The target was a Sigma-54-dependent Fis family transcriptional regulator from Gammaproteobacteria.

Target sequence: MRQAWCLDFITKPIDLGGLRVVVGQALRVSERRPEAETRLIGDSEAMRAIRATITKLARSQAPVYISGESGTGKELVARNIHDQGPRSGQPFVPVNCGAIPQDLLESEFFGHRKGSFTGAVADQPGLFQAAHGGTLFLDEVAELPIPMQVKLLRAIQERCVHPIGAQQEVPVDVRILSATHKDLAPLATDGRFRQDLYYRINVIELHVPPLRPRREDIPDLVGVCPGGYYLR

Starting binder sequence: MIEEIKKFLKEVDKMPNEEVKELFKEILDEAAEEHPNLEPIIKQWKKDFESEIEKKSDKQIRKLAKRYMEQLYDVLEFYLDQ

In silico complex, binder last:
Amino acid sequence: MRQAWCLDFITKPIDLGGLRVVVGQALRVSERRPEAETRLIGDSEAMRAIRATITKLARSQAPVYISGESGTGKELVARNIHDQGPRSGQPFVPVNCGAIPQDLLESEFFGHRKGSFTGAVADQPGLFQAAHGGTLFLDEVAELPIPMQVKLLRAIQERCVHPIGAQQEVPVDVRILSATHKDLAPLATDGRFRQDLYYRINVIELHVPPLRPRREDIPDLVGVCPGGYYLR
Amino acid sequence: MIEEIKKFLKEVDKMPNEEVKELFKEILDEAAEEHPNLEPIIKQWKKDFESEIEKKSDKQIRKLAKRYMEQLYDVLEFYLDQ
């Protein structure tokens, strides 16, 4: 089996034998999916190993960094870690860090009070608060600007957030899962990613190999789309 | 090594803080020596711990040490069972 759980949209998906990833825009919360859509399918040795690893990681509360190429199903892996763990009944909040405008990052992550800046027409909780008790999945974490990495590190270390314009910090209890298609280690060495944040989020690394349809032999659907385009 | 971590976690709430700090460093040093691939992250954790405790009460220090030790336990169990 293979599912492409990628935010990148290919204008003409060729195929896929019924597997998928749902990818939202730069939204703070993705739509919940039926359990059947979140299954990792396939009998390859690599896929069996991934499923076994997910089961182990679900029992841990350690931060997990998921590496792999775009379109390899990293969000699906993260969701399975969450769904098999003790926080499965709690929020799973995926975030594409690269899709949030930089000037909105602080407000989106940490929330704000009404009137804290022009356009703050109401109090708004942040993504950390939305994920409280559950899991925050930081996709494309390498896209965060350095100033945001500092604030993210502090939120993870202190287990609280400071909404913009608020007088008090808000406690949060969130498991961190993160991902990028970039190699974070060189970025940390070069100072383009903070080394202290790197070791805070990459406690256990799970590499997702390129997902090839186990059914690579799925017939070529020339001129016919049996269900339209796949939105992975 | 796993047994040393379990013993630390069981007893940390009852140790004097100076003993907690000393044993914490010894366990992390031993883990880094036994598992060279983990040395960079363990070194960072030691730095972070030393920096973070400067402004914390004795109770907060125990809680912090416990969290780092639980994290080390999870890492070792994960990589040793692979």

All structures and binding outcomes described here are computational predictions, not assay results.

## Step 1: Q44→R

Binder Q44, in helix 3, rested against target D196 and Y199. With arginine there, the design was predicted to bind more weakly than the starting design. R44 kept both contacts and added a hydrogen bond to target Q195, so the contacts did not explain the decline.

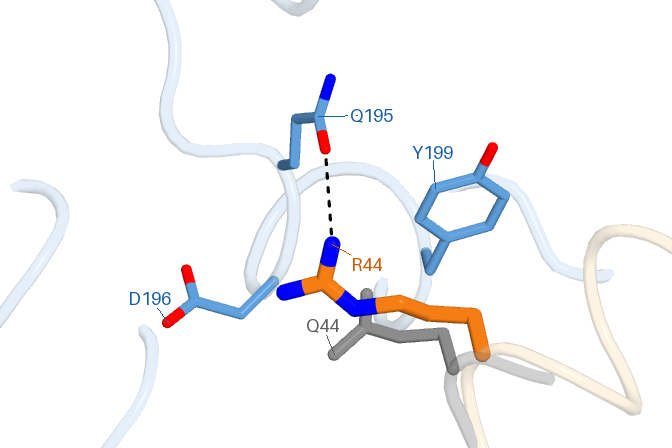
Q44→R near target Q195, D196 and Y199, with the old side chain gray, the new one orange and target residues blue. Throughout, dashed lines are the polar contacts of just the one model drawn; the text follows the consensus of the predictions, so the two can differ.

## Step 2: Q44→I, Q71→D and Y79→S

Binder Q44 lay against target D196 and Y199. In helix 4, Q71 touched target V203, and Y79 hydrogen-bonded to the backbone of target E205. The triple mutant ranked far lower than the starting design. It could not be placed reliably on the target, and no single mutation could be blamed.

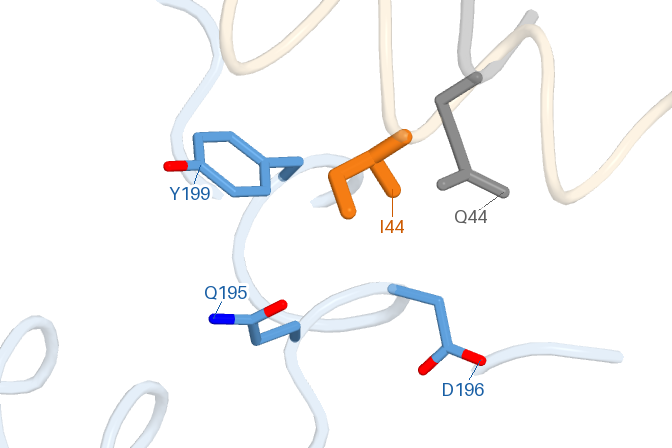
Q44→I with target Q195, D196 and Y199.

## Step 3: V75→A

Binder V75, in helix 4, sat against target V203. The alanine variant was predicted to bind more tightly and became the current lead. A75 only grazed target V203 and I204, but binder W45 and R67 gained hydrogen bonds to the backbones of target Y199 and Q157, respectively. The smaller side chain may have let the helices settle more favorably.

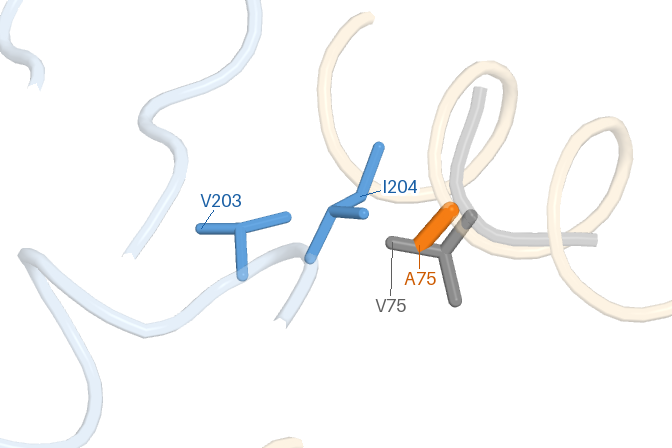
V75→A beside target V203 and I204.

## Step 4: K63→R

Binder K63, in helix 4, had no consistent partner on the target. Arginine ranked lower than the current lead. R63 formed a salt bridge with target E158, while binder D48 and E52 lost theirs with target R200, and D48 approached the similarly charged target D196. The new pairing apparently did not offset these changes.

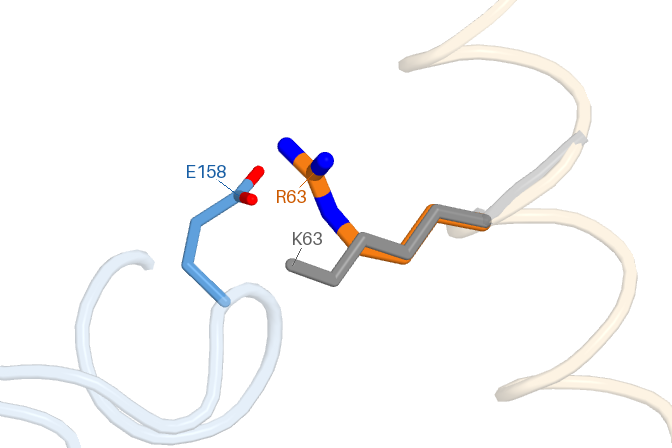
K63→R and target E158, with the old binder superimposed on the new pose.

## Step 5: R67→P

Binder R67 hydrogen-bonded to the backbone of target Q157 and lay against R159, another positive residue. Proline left the ranking essentially unchanged and was not kept. P67 still touched R159, which gained a salt bridge with binder E70, but binder D48 and E52 lost their bridges to target R200. Relief of charge repulsion may have balanced the losses.

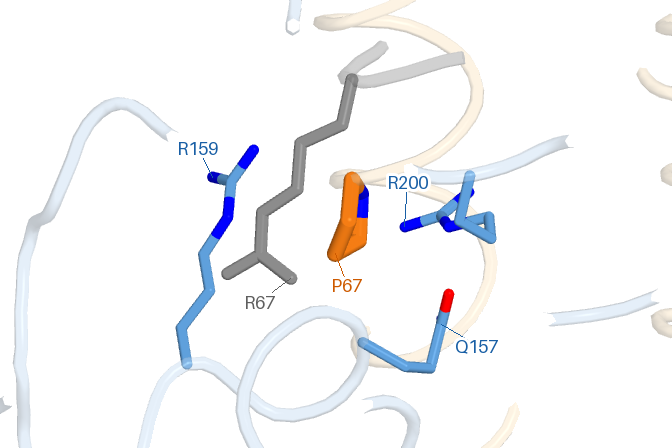
R67→P with target Q157, R159 and R200.

## Step 6: D48→N

Binder D48, in helix 3, formed a salt bridge with target R200. Its neutral counterpart was predicted to bind far more weakly than the current lead. N48 instead touched target D196, the binder moved, and its P40 and Q44 lost contact with target Y199 and D196, respectively. The charge probably helped position helix 3, although step 5 had shown that the bridge itself could be spared.

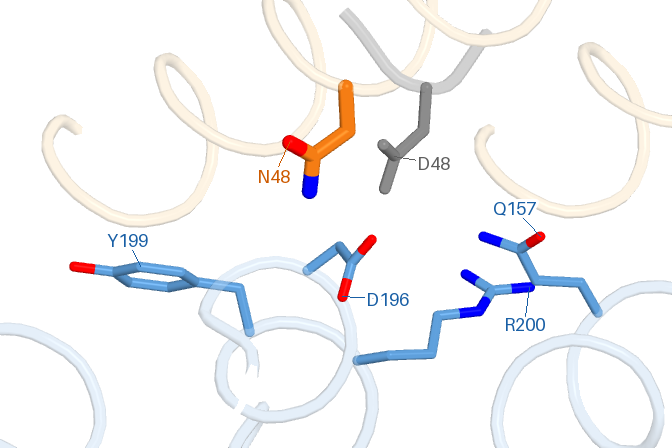
D48→N among target Q157, D196, Y199 and R200.

## Step 7: R67→E, D74→E and A75→G

In helix 4 of the binder, R67 contacted target Q157 and R159, D74 hydrogen-bonded to S60 and touched A62, and A75 skimmed V203 and I204. Together, the mutations ranked lower than the current lead. E67 formed salt bridges with target R159 and R200, E74 retained the S60 bond, and G75 made little contact. However, binder I41 and W45 left target V203, and D48 lost its bridge to R200. Glycine may have loosened the helix, but its effect was not isolated.

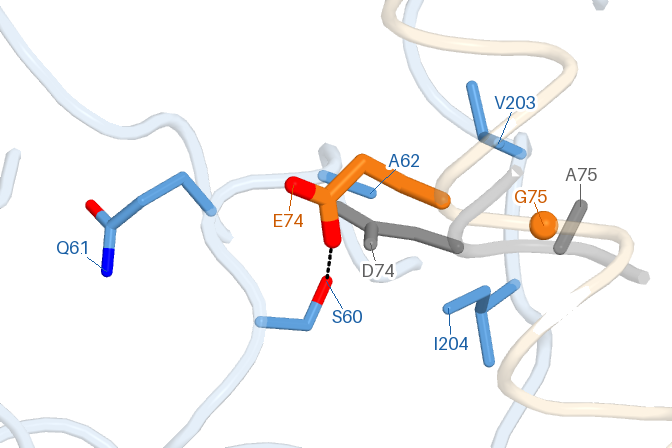
D74→E and A75→G with target S60, Q61, A62, V203 and I204.

## Step 8: Y79→M

Binder Y79 leaned on target I204 and hydrogen-bonded to the E205 backbone. Much weaker binding was predicted for methionine than for the current lead. M79 found no stable contact, the binder changed position, and its D48, E52 and Y68 lost their polar links to target R200. Tyrosine probably anchored this strand by combining a broad ring with a hydroxyl group.

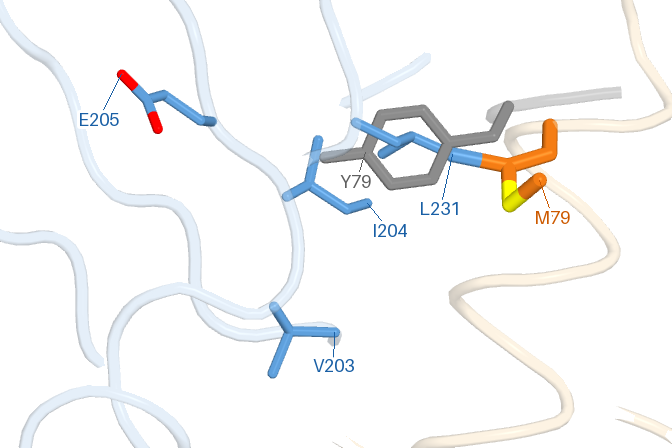
Y79→M near target V203, I204, E205 and L231.

## Step 9: A75→I

Binder A75 made only light contact with target V203 and I204. The isoleucine variant ranked lower than the current lead. I75 pressed against V203, but the binder was displaced, separating its W45 from V203 and its D48 from target R200. Like the original valine, isoleucine seemed too bulky here.

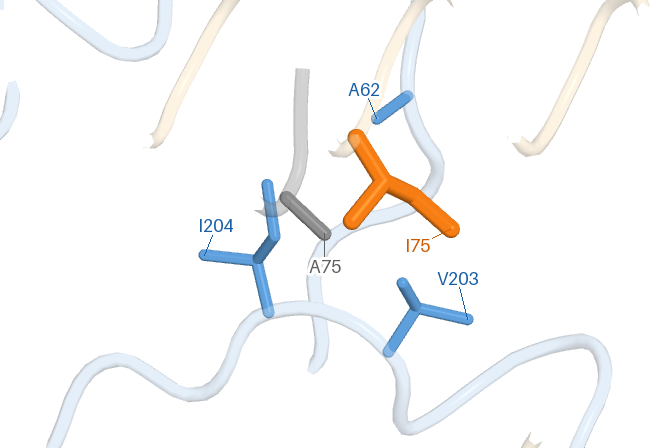
A75→I beside target A62, V203 and I204.

## Step 10: A75→E

The same binder alanine, at the edge of target V203 and I204, was changed to glutamate. This design ranked far below the current lead. No reliable binding arrangement emerged, plausibly because a larger, charged side chain suited this tight, nonpolar spot poorly.

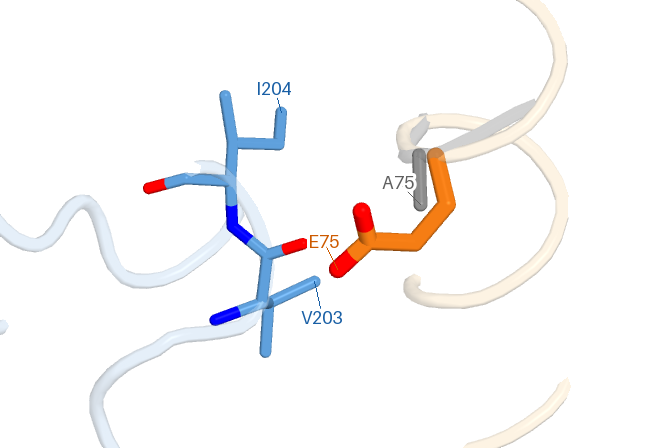
A75→E near target V203 and I204, with the variant superimposed on the earlier design's pose.

## Step 11: E52→I

Binder E52, in helix 3, hydrogen-bonded to target Q157 and formed a salt bridge with R200, but also lay near the negative E158. Isoleucine was predicted to bind about as tightly as the current lead and was not adopted. I52 made no lasting contact, while binder Q71 gained a hydrogen bond to R200. That bond and reduced repulsion may have compensated.

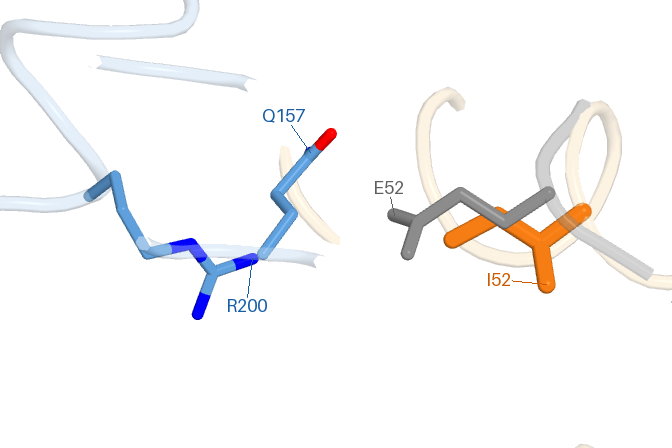
E52→I with target Q157 and R200.

## Step 12: I41→K

Binder I41, in helix 3, lay against target Y199 and V203. Lysine ranked higher, and this variant, carrying A75 as well, became the current lead. K41 still touched Y199 and added hydrogen bonds to target N202 and the V203 backbone. Its long, flexible chain may have fitted this loop better than branched isoleucine.

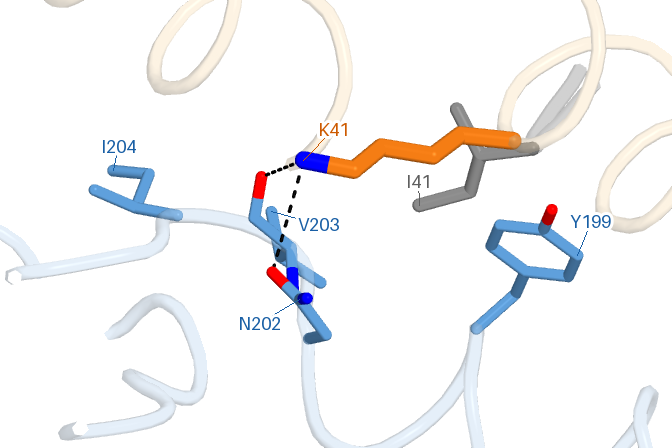
I41→K with target Y199, N202, V203 and I204.

## Step 13: K41→M

Binder K41 touched target Y199 and hydrogen-bonded to N202 and the V203 backbone. Methionine ranked about level with the current lead, so lysine stayed. M41 contacted Y199 and V203 without those hydrogen bonds, suggesting that a long, unbranched shape mattered more than charge.

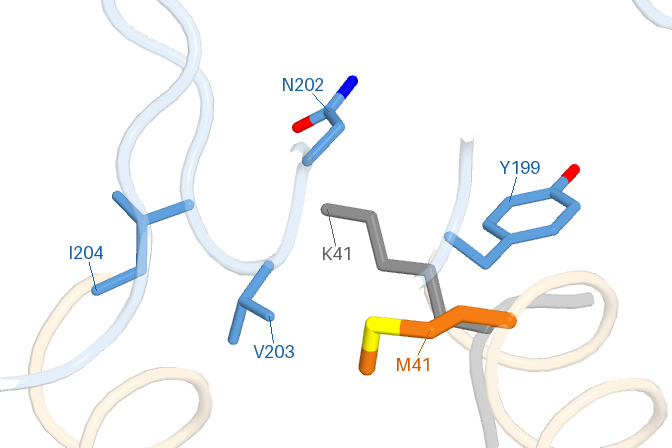
K41→M with target Y199, N202, V203 and I204.

## Step 14: E52→M, R67→D and Q71→D

Binder E52 touched target Q157 and paired with R200, binder R67 faced the positive target R159, and binder Q71 rested on target V203. The combination was predicted to bind more tightly and became the current lead. M52 stayed against Q157, D67 formed a salt bridge with R159, and D71 formed one with R200 while still touching V203. Matching both arginines with acids probably helped, although no mutation was tested alone and Q71→D had also been in the much lower-ranked variant of step 2.

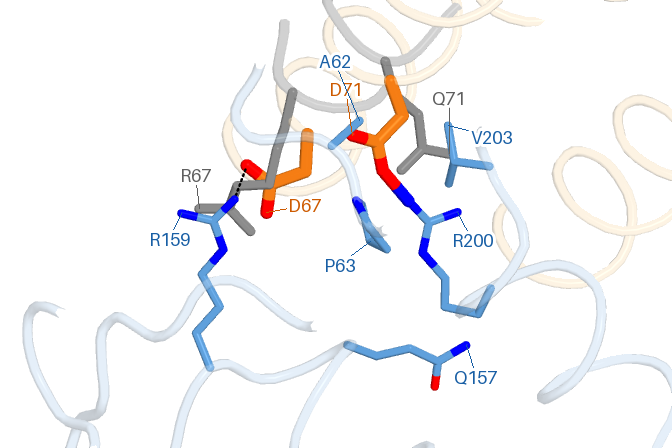
Q71→D and R67→D with target A62, P63, Q157, R159, R200 and V203.

## Step 15: K63→R

Binder K63 now lay near the similarly charged target R159. In this background, arginine made no appreciable difference to the ranking and was not retained. R63 hydrogen-bonded to the backbone of target Q157 but remained near R159, and binder F78 lost contact with target K56, perhaps cancelling any benefit.

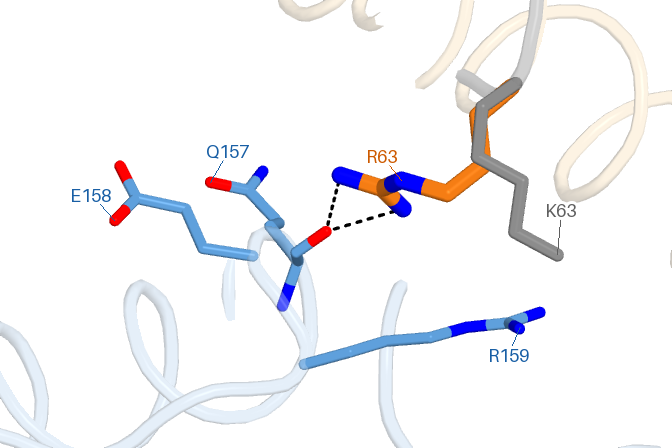
K63→R near target Q157, E158 and R159.

## Final design and target preferences

The best design came from step 14 and carried I41→K, E52→M, R67→D, Q71→D and V75→A. It was predicted to bind far more tightly than the starting design, with a confidently modelled interface.

Final binder sequence: MIEEIKKFLKEVDKMPNEEVKELFKEILDEAAEEHPNLEPKIKQWKKDFESMIEKKSDKQIRKLAKDYMEDLYDALEFYLDQ

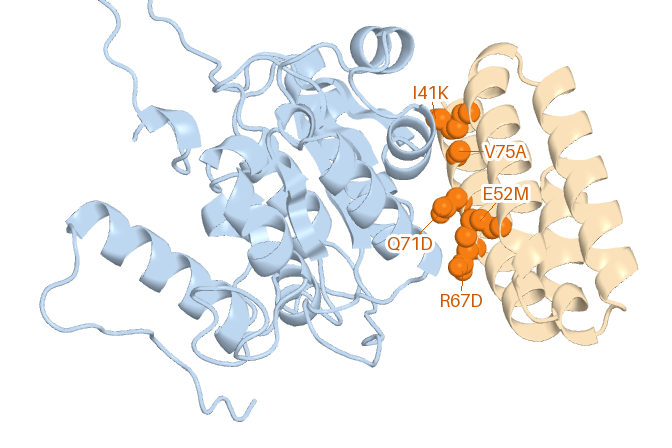
The final complex, with the target pale blue, the binder pale orange and side chains that differ from the start as orange spheres.

The predictions favored a binder covering target Y199, V203 and I204. This meant a long, unbranched lysine or methionine at binder position 41, a small alanine at 75, and tyrosine at 79 to reach the target E205 backbone. Binder W45, against target Y199 and V203, and F78, against target T53, K56, L57 and I204, supplied further aromatic contacts but were never varied.

Around this patch, the best design placed acids opposite target R159 and R200, through binder D67 and D71, although their benefit was seen only together with M52. Position 52 tolerated nonpolar residues. Aspartate was preferred to asparagine at binder 48, even though its bridge to R200 was absent from the final model.

The predictions argued against bulk or negative charge at binder 75, methionine at 79 and arginine at 44, and gave no advantage to arginine at 63. They favored judging the whole interface, since an added salt bridge or hydrogen bond often came without any improvement.